Redesigning a minibinder for a Tindallia acyl-CoA thioester hydrolase

The surface covered by this 68-residue minibinder spans a beta strand and nearby helices of its target, an acyl-CoA thioester hydrolase from Tindallia. The structures are computer models, and every effect on binding is calculated, not measured.

Target sequence: MQPVHSAVKDYRFYHQIRVRYPEVDMQQIVFNANYLTYLDMAWVEYLRNIGLDYGELLKNHEFDSVVAKVTMEYKKPARYDEVLDIYVRVPKLGNKSIPIHFTVCKEGTEEIVLEGEIFHVSYDFEKELSCPIPAFVEEKIRLFEGF

Starting binder sequence: IIPEFQLSAKKKYNVGEKYRLYMIGAATGERLYLVLEVTKSYKKNGKPWFDANFLEKKPDEDLREMLQ

Structure prediction before any mutation:
Amino acid sequence: MQPVHSAVKDYRFYHQIRVRYPEVDMQQIVFNANYLTYLDMAWVEYLRNIGLDYGELLKNHEFDSVVAKVTMEYKKPARYDEVLDIYVRVPKLGNKSIPIHFTVCKEGTEEIVLEGEIFHVSYDFEKELSCPIPAFVEEKIRLFEGF
Amino acid sequence: IIPEFQLSAKKKYNVGEKYRLYMIGAATGERLYLVLEVTKSYKKNGKPWFDANFLEKKPDEDLREMLQ
């Protein structure tokens, strides 16, 4: 059972990471640019948490997506060896689009480091066209999020 | 589809400037950085922000070299 704070009350899942040396600048502060990697890692873990192995699905061409839009607001620095709770949720689904909301907090606190959104579009790489979200993916997300 | 970015910043970025994002693809392990081009510069709640479009991705280089 994960804790629920007022800043993250709408989230049901988070993934923890520890900031490592390659991710920080000379002042031991995480480069803003490295947060995209953290968010992508947390998204893969979100999918795993709801029973979807994204790496396997991608390898087998069962579900693929492209990033259409990234929004990130950096609020506070994170430093070497700090642990971050990366909250992930999907507030709604389009026919082809998956908006993913992120809030990154310092471990066990409501101290927000970053708020972000990544907008994925379901994609058929063979046809090179967007396509509807596969039903089994959509069903698992809807069940987990409660919508 | 060309990815669009909206990012807060510590300083103003001018239209036409290049901005780089480092990443490792979680599903693939590919190390690379994304080169973006600033298309709009503005403030939101008193904080600098910019919009940018993806231009290209480059294979990861040694992070030590990127930090120097």

The binder's first strand pairs with the target's strand from A68 to Y74, while a binder loop lies against the helix bearing target T37, D40 and V44. All mutations are in the binder. Each variant is made from and compared with the reference, the best design so far, which is initially the starting sequence.

What does L7Q/A26N do?

Prediction: Binding weakens greatly, and the model finds no reliable pose. In the reference, binder L7 rests on target M72, while A26 nestles against target D40, M41 and V44. Both mutations put polar amides into largely nonpolar contacts, so either could be responsible.

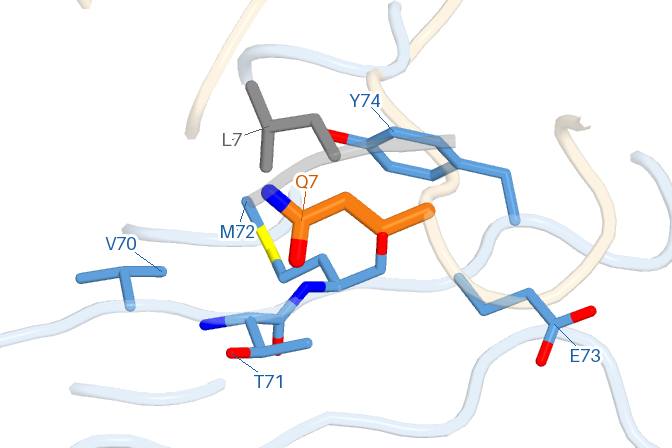
L7Q laid onto the earlier design's pose near target M72 and Y74, with the old side chain gray, the new one orange and target residues blue. Each close-up shows one of several predicted models, with close polar atoms joined by dashes; some don't hold up in repeat predictions, and the text doesn't count them.

How does Q6K/L7Y compare?

Prediction: It ranks far worse, with no dependable placement on the target. Binder Q6 normally lies against target K69 and T71 and hydrogen-bonds to T71. Lysine brings a positive charge near K69, and tyrosine may be too bulky for leucine's place on M72.

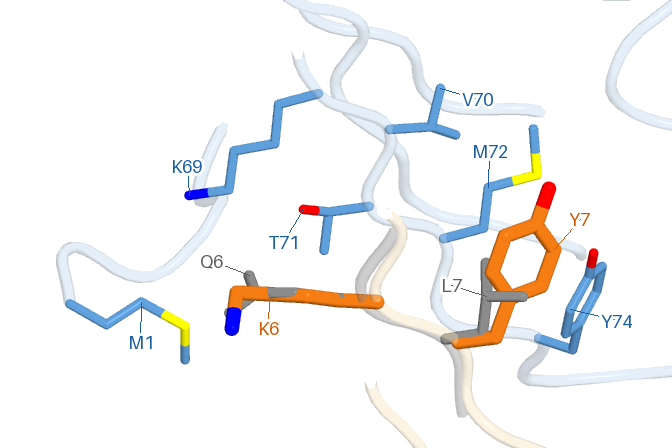
Q6K/L7Y with target K69, T71, M72 and Y74.

What about Q6K/E17D?

Prediction: The ranking is essentially unchanged. Binder K6 gives up the hydrogen bond to target T71 but keeps the packing and the backbone pairing with V70 and M72. Binder position 17 has no steady target contact, and A26 loses touch with target V44. Lysine's apparent tolerance here suggests that L7Y was the main problem in the previous variant.

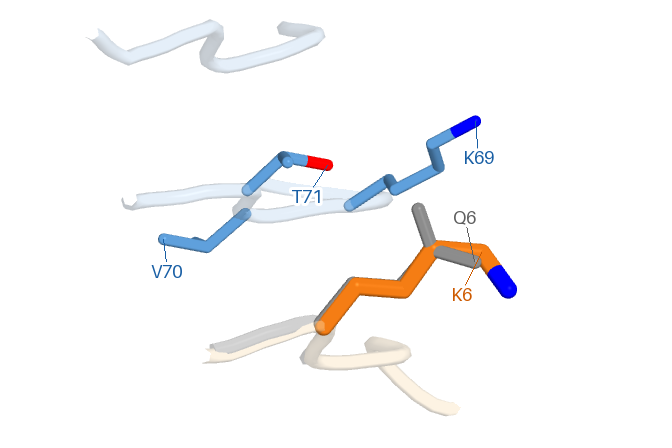
Q6K beside target K69, V70 and T71.

Does P3K/E4F make a difference?

Prediction: Binding stays about the same. Binder position 3 only grazes target V67 and A68, before and after. F4 adds packing against target K69, and binder Q6 gains a hydrogen bond to that lysine. Position 4 still pairs with A68 and V70 through its backbone, which may explain why so different a side chain is accepted.

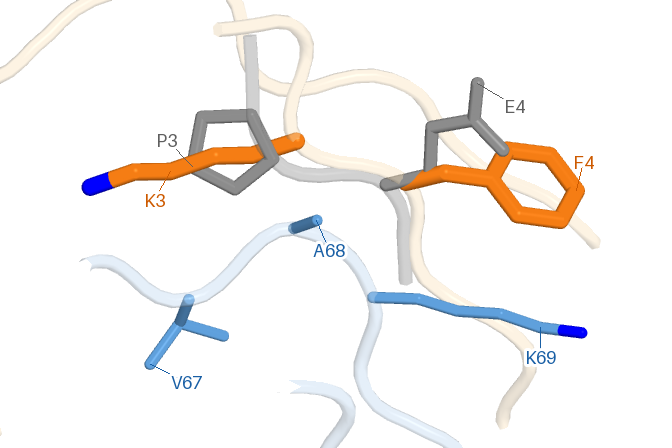
P3K/E4F with target V67, A68 and K69.

Where does Q6N/K47W land?

Prediction: It ranks far worse and yields no trustworthy pose. Binder K47, on the fourth strand, forms a salt bridge with target E73 and a hydrogen bond to the backbone of Y74. Tryptophan cannot supply that charge, and the shorter asparagine may not reach Q6's partners. Their shares of the loss are unresolved.

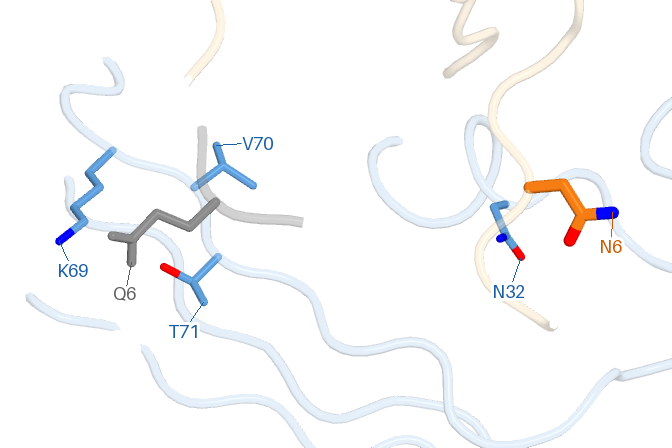
Q6N laid onto the earlier design's pose, near target K69, V70 and T71.

What follows from P3M/A27L?

Prediction: The pair is expected to strengthen binding, and it becomes the reference. Binder M3 settles against target V67, which proline only brushed. At position 27, alanine reached just target Y54, whereas leucine also meets V44 and G55. The larger nonpolar side chains plausibly cover more hydrophobic surface, outweighing the loss of binder I1's contact with target V66 and A26's with V44. Neither mutation is tested alone.

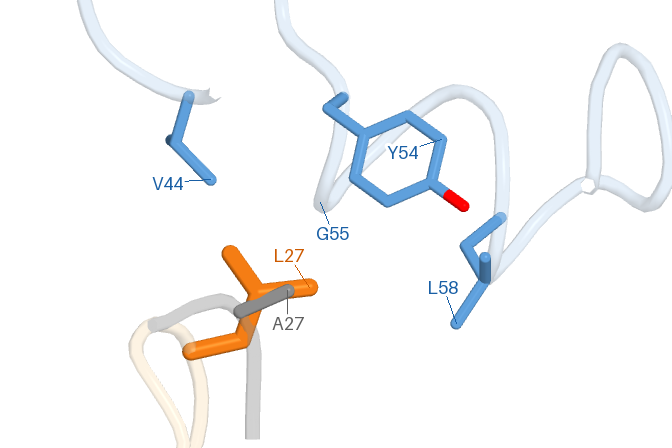
A27L among target V44, Y54, G55 and L58.

How does L21A/M23V fare?

Prediction: It ranks worse. In this reference, binder L21 and M23, on the second strand, both lean on target L36. V23 keeps that contact, but A21 merely skims A33. The pose shifts, and binder I1 picks up target Y123. Shrinking both side chains may leave too little support against the helix.

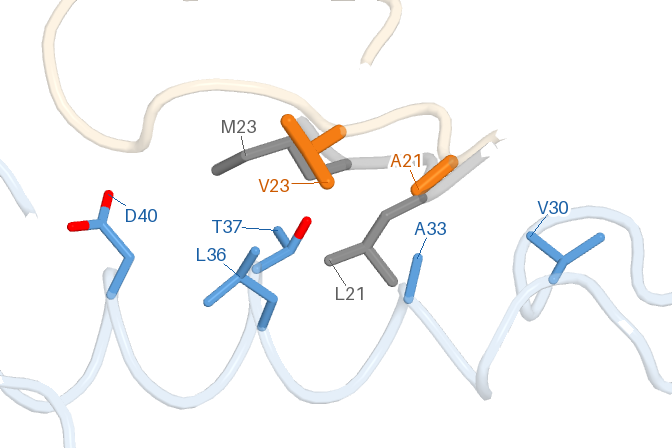
L21A/M23V near target A33, L36, T37 and D40.

What happens with Q6R/L7V?

Prediction: This variant is computed to diminish binding. Binder R6 keeps the backbone pairing but loses the hydrogen bond to target T71 and sets its positive charge close to K69. V7 contacts target Y74 instead of M72, while binder I1 gains V66 and Y123. Repulsion may contribute, but lysine was tolerated at position 6, so leaving M72 is at least as plausible a cause.

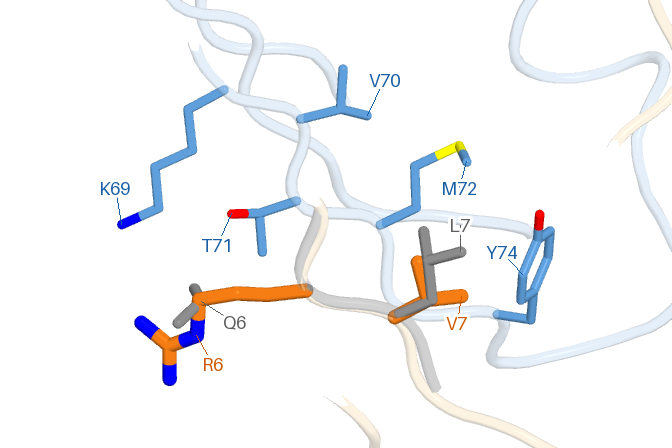
Q6R/L7V with target K69, T71, M72 and Y74.

What does L7E do on its own?

Prediction: It ranks far worse, and no convincing pose emerges. A charged carboxylate replaces the leucine that lay on target M72, a poor match for methionine's nonpolar side chain. This single mutation shows that position 7 is sensitive in its own right.

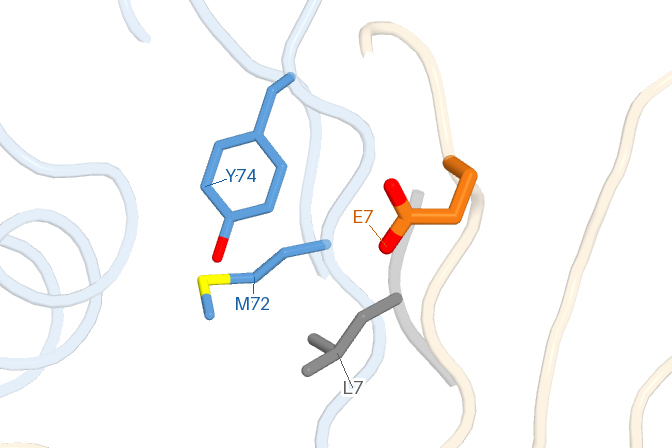
L7E laid onto the earlier design's pose, beside target M72 and Y74.

How does G25P compare?

Prediction: It is modelled to boost binding and is carried forward. Like glycine, proline hardly touches target D40. Its binder neighbours gain contacts, however: M23 with target D40, and A26 with V44. Proline restricts the backbone, so it may hold the loop in a shape that fits the helix.

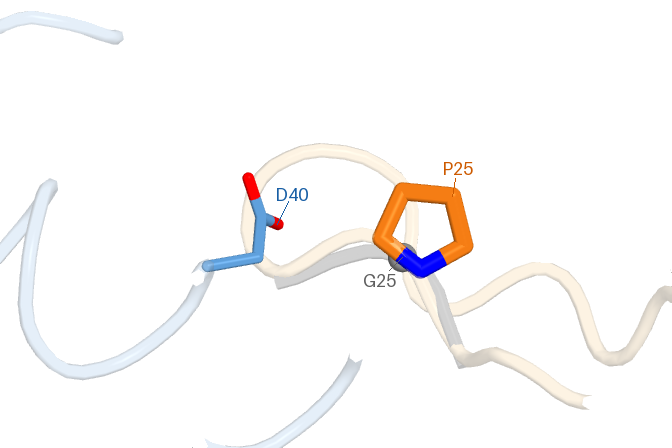
G25P near target D40.

What comes of F54L/L55I?

Prediction: It ranks better and becomes the new reference. These positions on the binder's fourth strand have no steady target contact, before or after. Elsewhere, binder Y22 gains a hydrogen bond to target N34, and W49 gains contact with M72. Repacking within the binder might reposition those side chains, though the contacts reveal neither how nor which mutation matters.

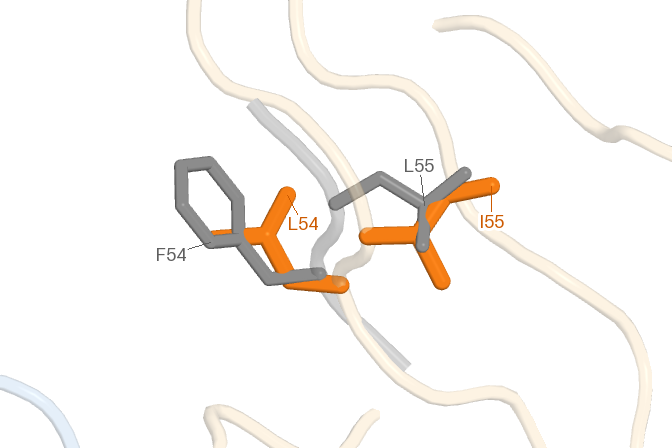
F54L/L55I, with no target residue close enough to be drawn.

What is the effect of F5Q/A26L?

Prediction: Binding is much weaker, with no reliable pose. Glutamine removes the aromatic ring that binder F5 lays on target V70. Leucine may crowd the spot where A26 meets target M41 and V44 while its backbone hydrogen-bonds to D40. Either change could disrupt the fit.

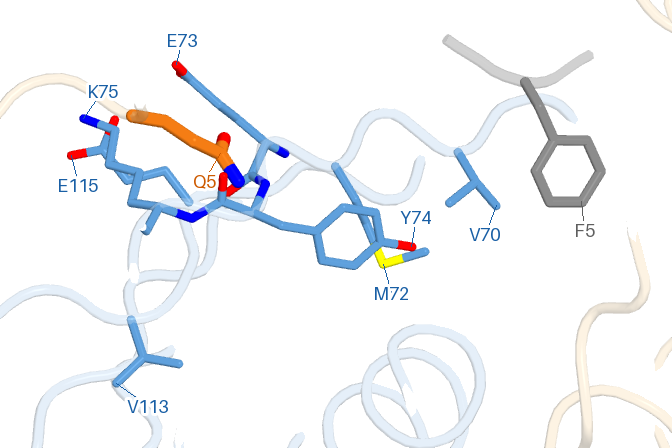
F5Q laid onto the earlier design's pose, near target V70 and M72.

How does P25W turn out?

Prediction: It ranks far worse. Tryptophan presses against target D40, which proline scarcely reached, and against V67. But binder I1 loses target A68 and V121, and Y22 loses A33. The large ring probably displaces other parts of the interface, and proline's backbone restraint is gone too.

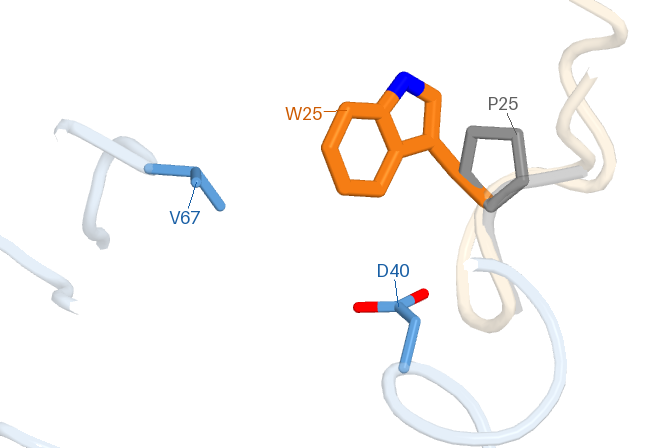
P25W with target D40 and V67.

What about L34V/K47L?

Prediction: A large weakening of binding is expected. Binder L47 hardly reaches target E73, losing lysine's salt bridge and its hydrogen bond to Y74. V34, on the third strand, loses a faint contact with target L36. Binder I24 gains packing on target T37, but Y22 lets go of A33 and N34, and M23 of D40. The missing charge is a likely cause, though L34V may contribute.

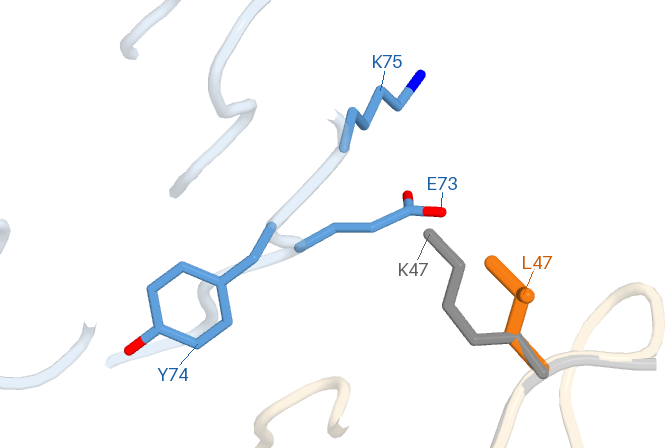
K47L beside target E73, Y74 and K75.

Where does Q6D/K47R rank?

Prediction: It ranks far worse, and the model cannot place it with confidence. Binder Q6 hydrogen-bonds to target K69 and T71 in the reference, and aspartate may be too short to do so, despite a charge complementary to K69. Arginine keeps position 47 positive but changes its shape beside target E73. Apparently suitable charges are not enough here.

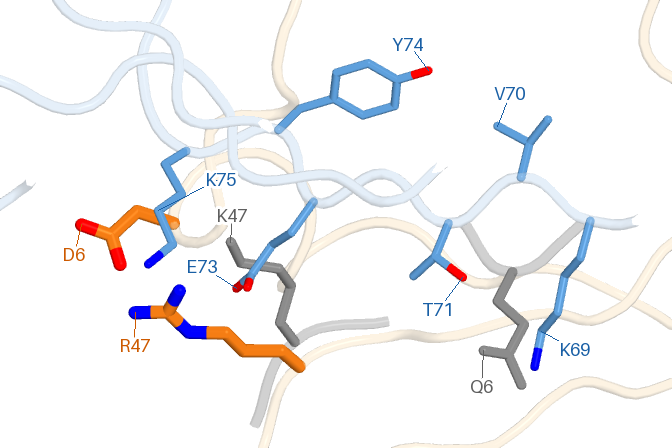
Q6D/K47R laid onto the earlier design's pose, near target K69, T71, E73 and Y74.

What does W49Y/D51E bring?

Prediction: It is computed to diminish binding sharply. Binder W49 spreads across target T71, M72 and E73, whereas tyrosine contacts only E73, adding a hydrogen bond there. Binder Q6 also loses its packing on target K69 and its hydrogen bond to T71. Position 51 has no steady target contact either way. Reduced coverage of the strand is a plausible cause, but D51E cannot be excluded.

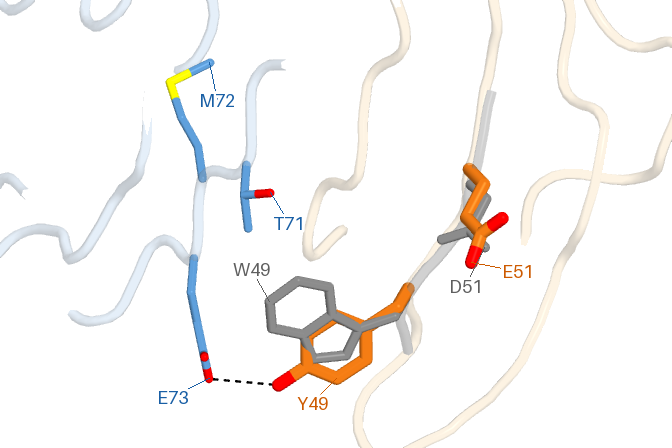
W49Y/D51E with target T71, M72 and E73.

And W49S alone?

Prediction: It ranks worse. Serine keeps none of tryptophan's target contacts. Binder Q6 loses its hydrogen bond to target T71, and Y22 its packing on A33 and N34. Meanwhile, binder K44 forms a salt bridge and N45 a hydrogen bond with target E73. These may partly compensate, but they do not seem to replace the broad ring.

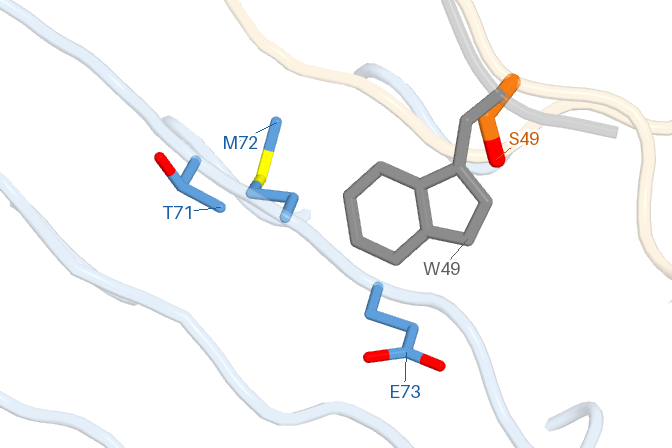
W49S near target T71, M72 and E73.

What does L21A do by itself?

Prediction: Binding is largely unaffected, and the reference stays. Alanine only brushes target A33, where leucine now sits, and binder Y22 loses its packing on N34. This hints that M23V, or the combination, caused the earlier decline with L21A/M23V, although the reference has changed since then.

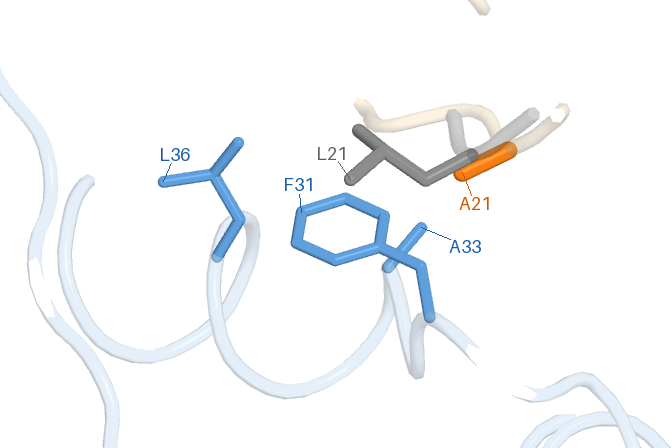
L21A near target F31, A33 and L36.

How does M3R/F5Y fare?

Prediction: It ranks worse. Binder R3 still lies on target V67, and Y5 on V70, so the contacts do not explain the decline. Placing a charge and a hydroxyl beside these valines may cost favorable interactions with water.

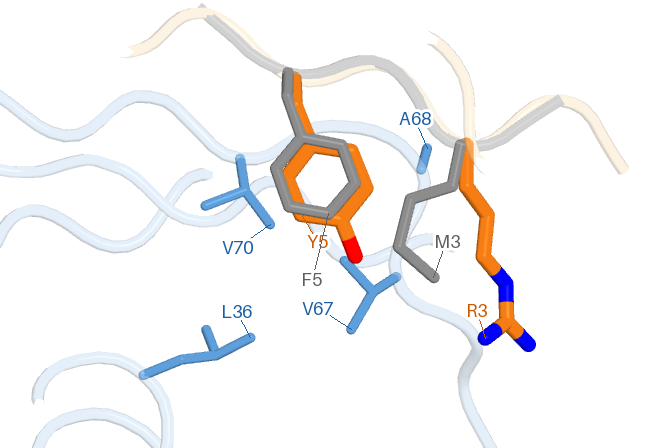
M3R/F5Y with target V67, A68 and V70.

The best design overall carries P3M/G25P/A27L/F54L/L55I. It ranks far better than the start, and its interface is predicted with confidence.

Final binder sequence: IIMEFQLSAKKKYNVGEKYRLYMIPALTGERLYLVLEVTKSYKKNGKPWFDANLIEKKPDEDLREMLQ

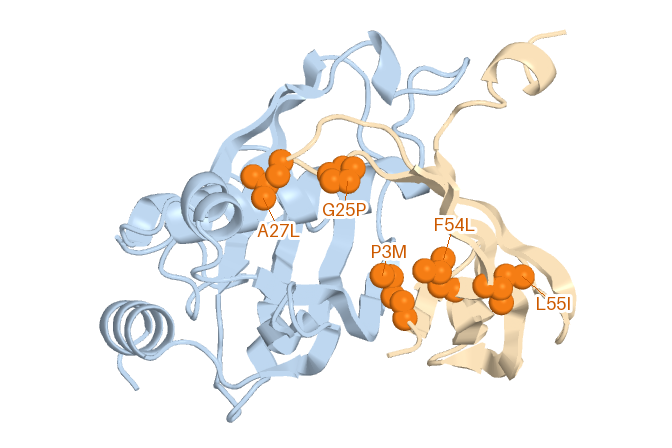
The final complex, with the target pale blue, the binder pale orange and side chains that differ from the start as orange spheres.

What does this target want from a binder?

The predictions favor backbone pairing of binder positions 4, 6 and 8 with target A68, V70 and M72, supported by nonpolar side chains: I1 on A68 and V121, M3 on V67, F5 on V70 and L7 on M72. Position 7 ranks best as leucine, and glutamate there is especially unfavorable. Position 6 appears to suit the long glutamine or lysine, while position 4 seems permissive.

From the binder's fourth strand, they favor the broad W49 across target T71, M72 and E73, and K47 beside E73, although K47 is only ever changed alongside another residue. Binder L54 and I55 appear to help indirectly, as a pair.

Against the helices, the favored design has binder Y22 at target N34, M23 on L36 and D40, and backbone hydrogen bonds from I24 and A26 to T37 and D40. Its loop combines a rigid P25, a small A26 and a nonpolar L27 that reaches target V44, Y54, G55 and L58. The predictions argue against tryptophan at 25 and smaller side chains at 49 and, less directly, against enlarging A26 or making the nonpolar contacts polar.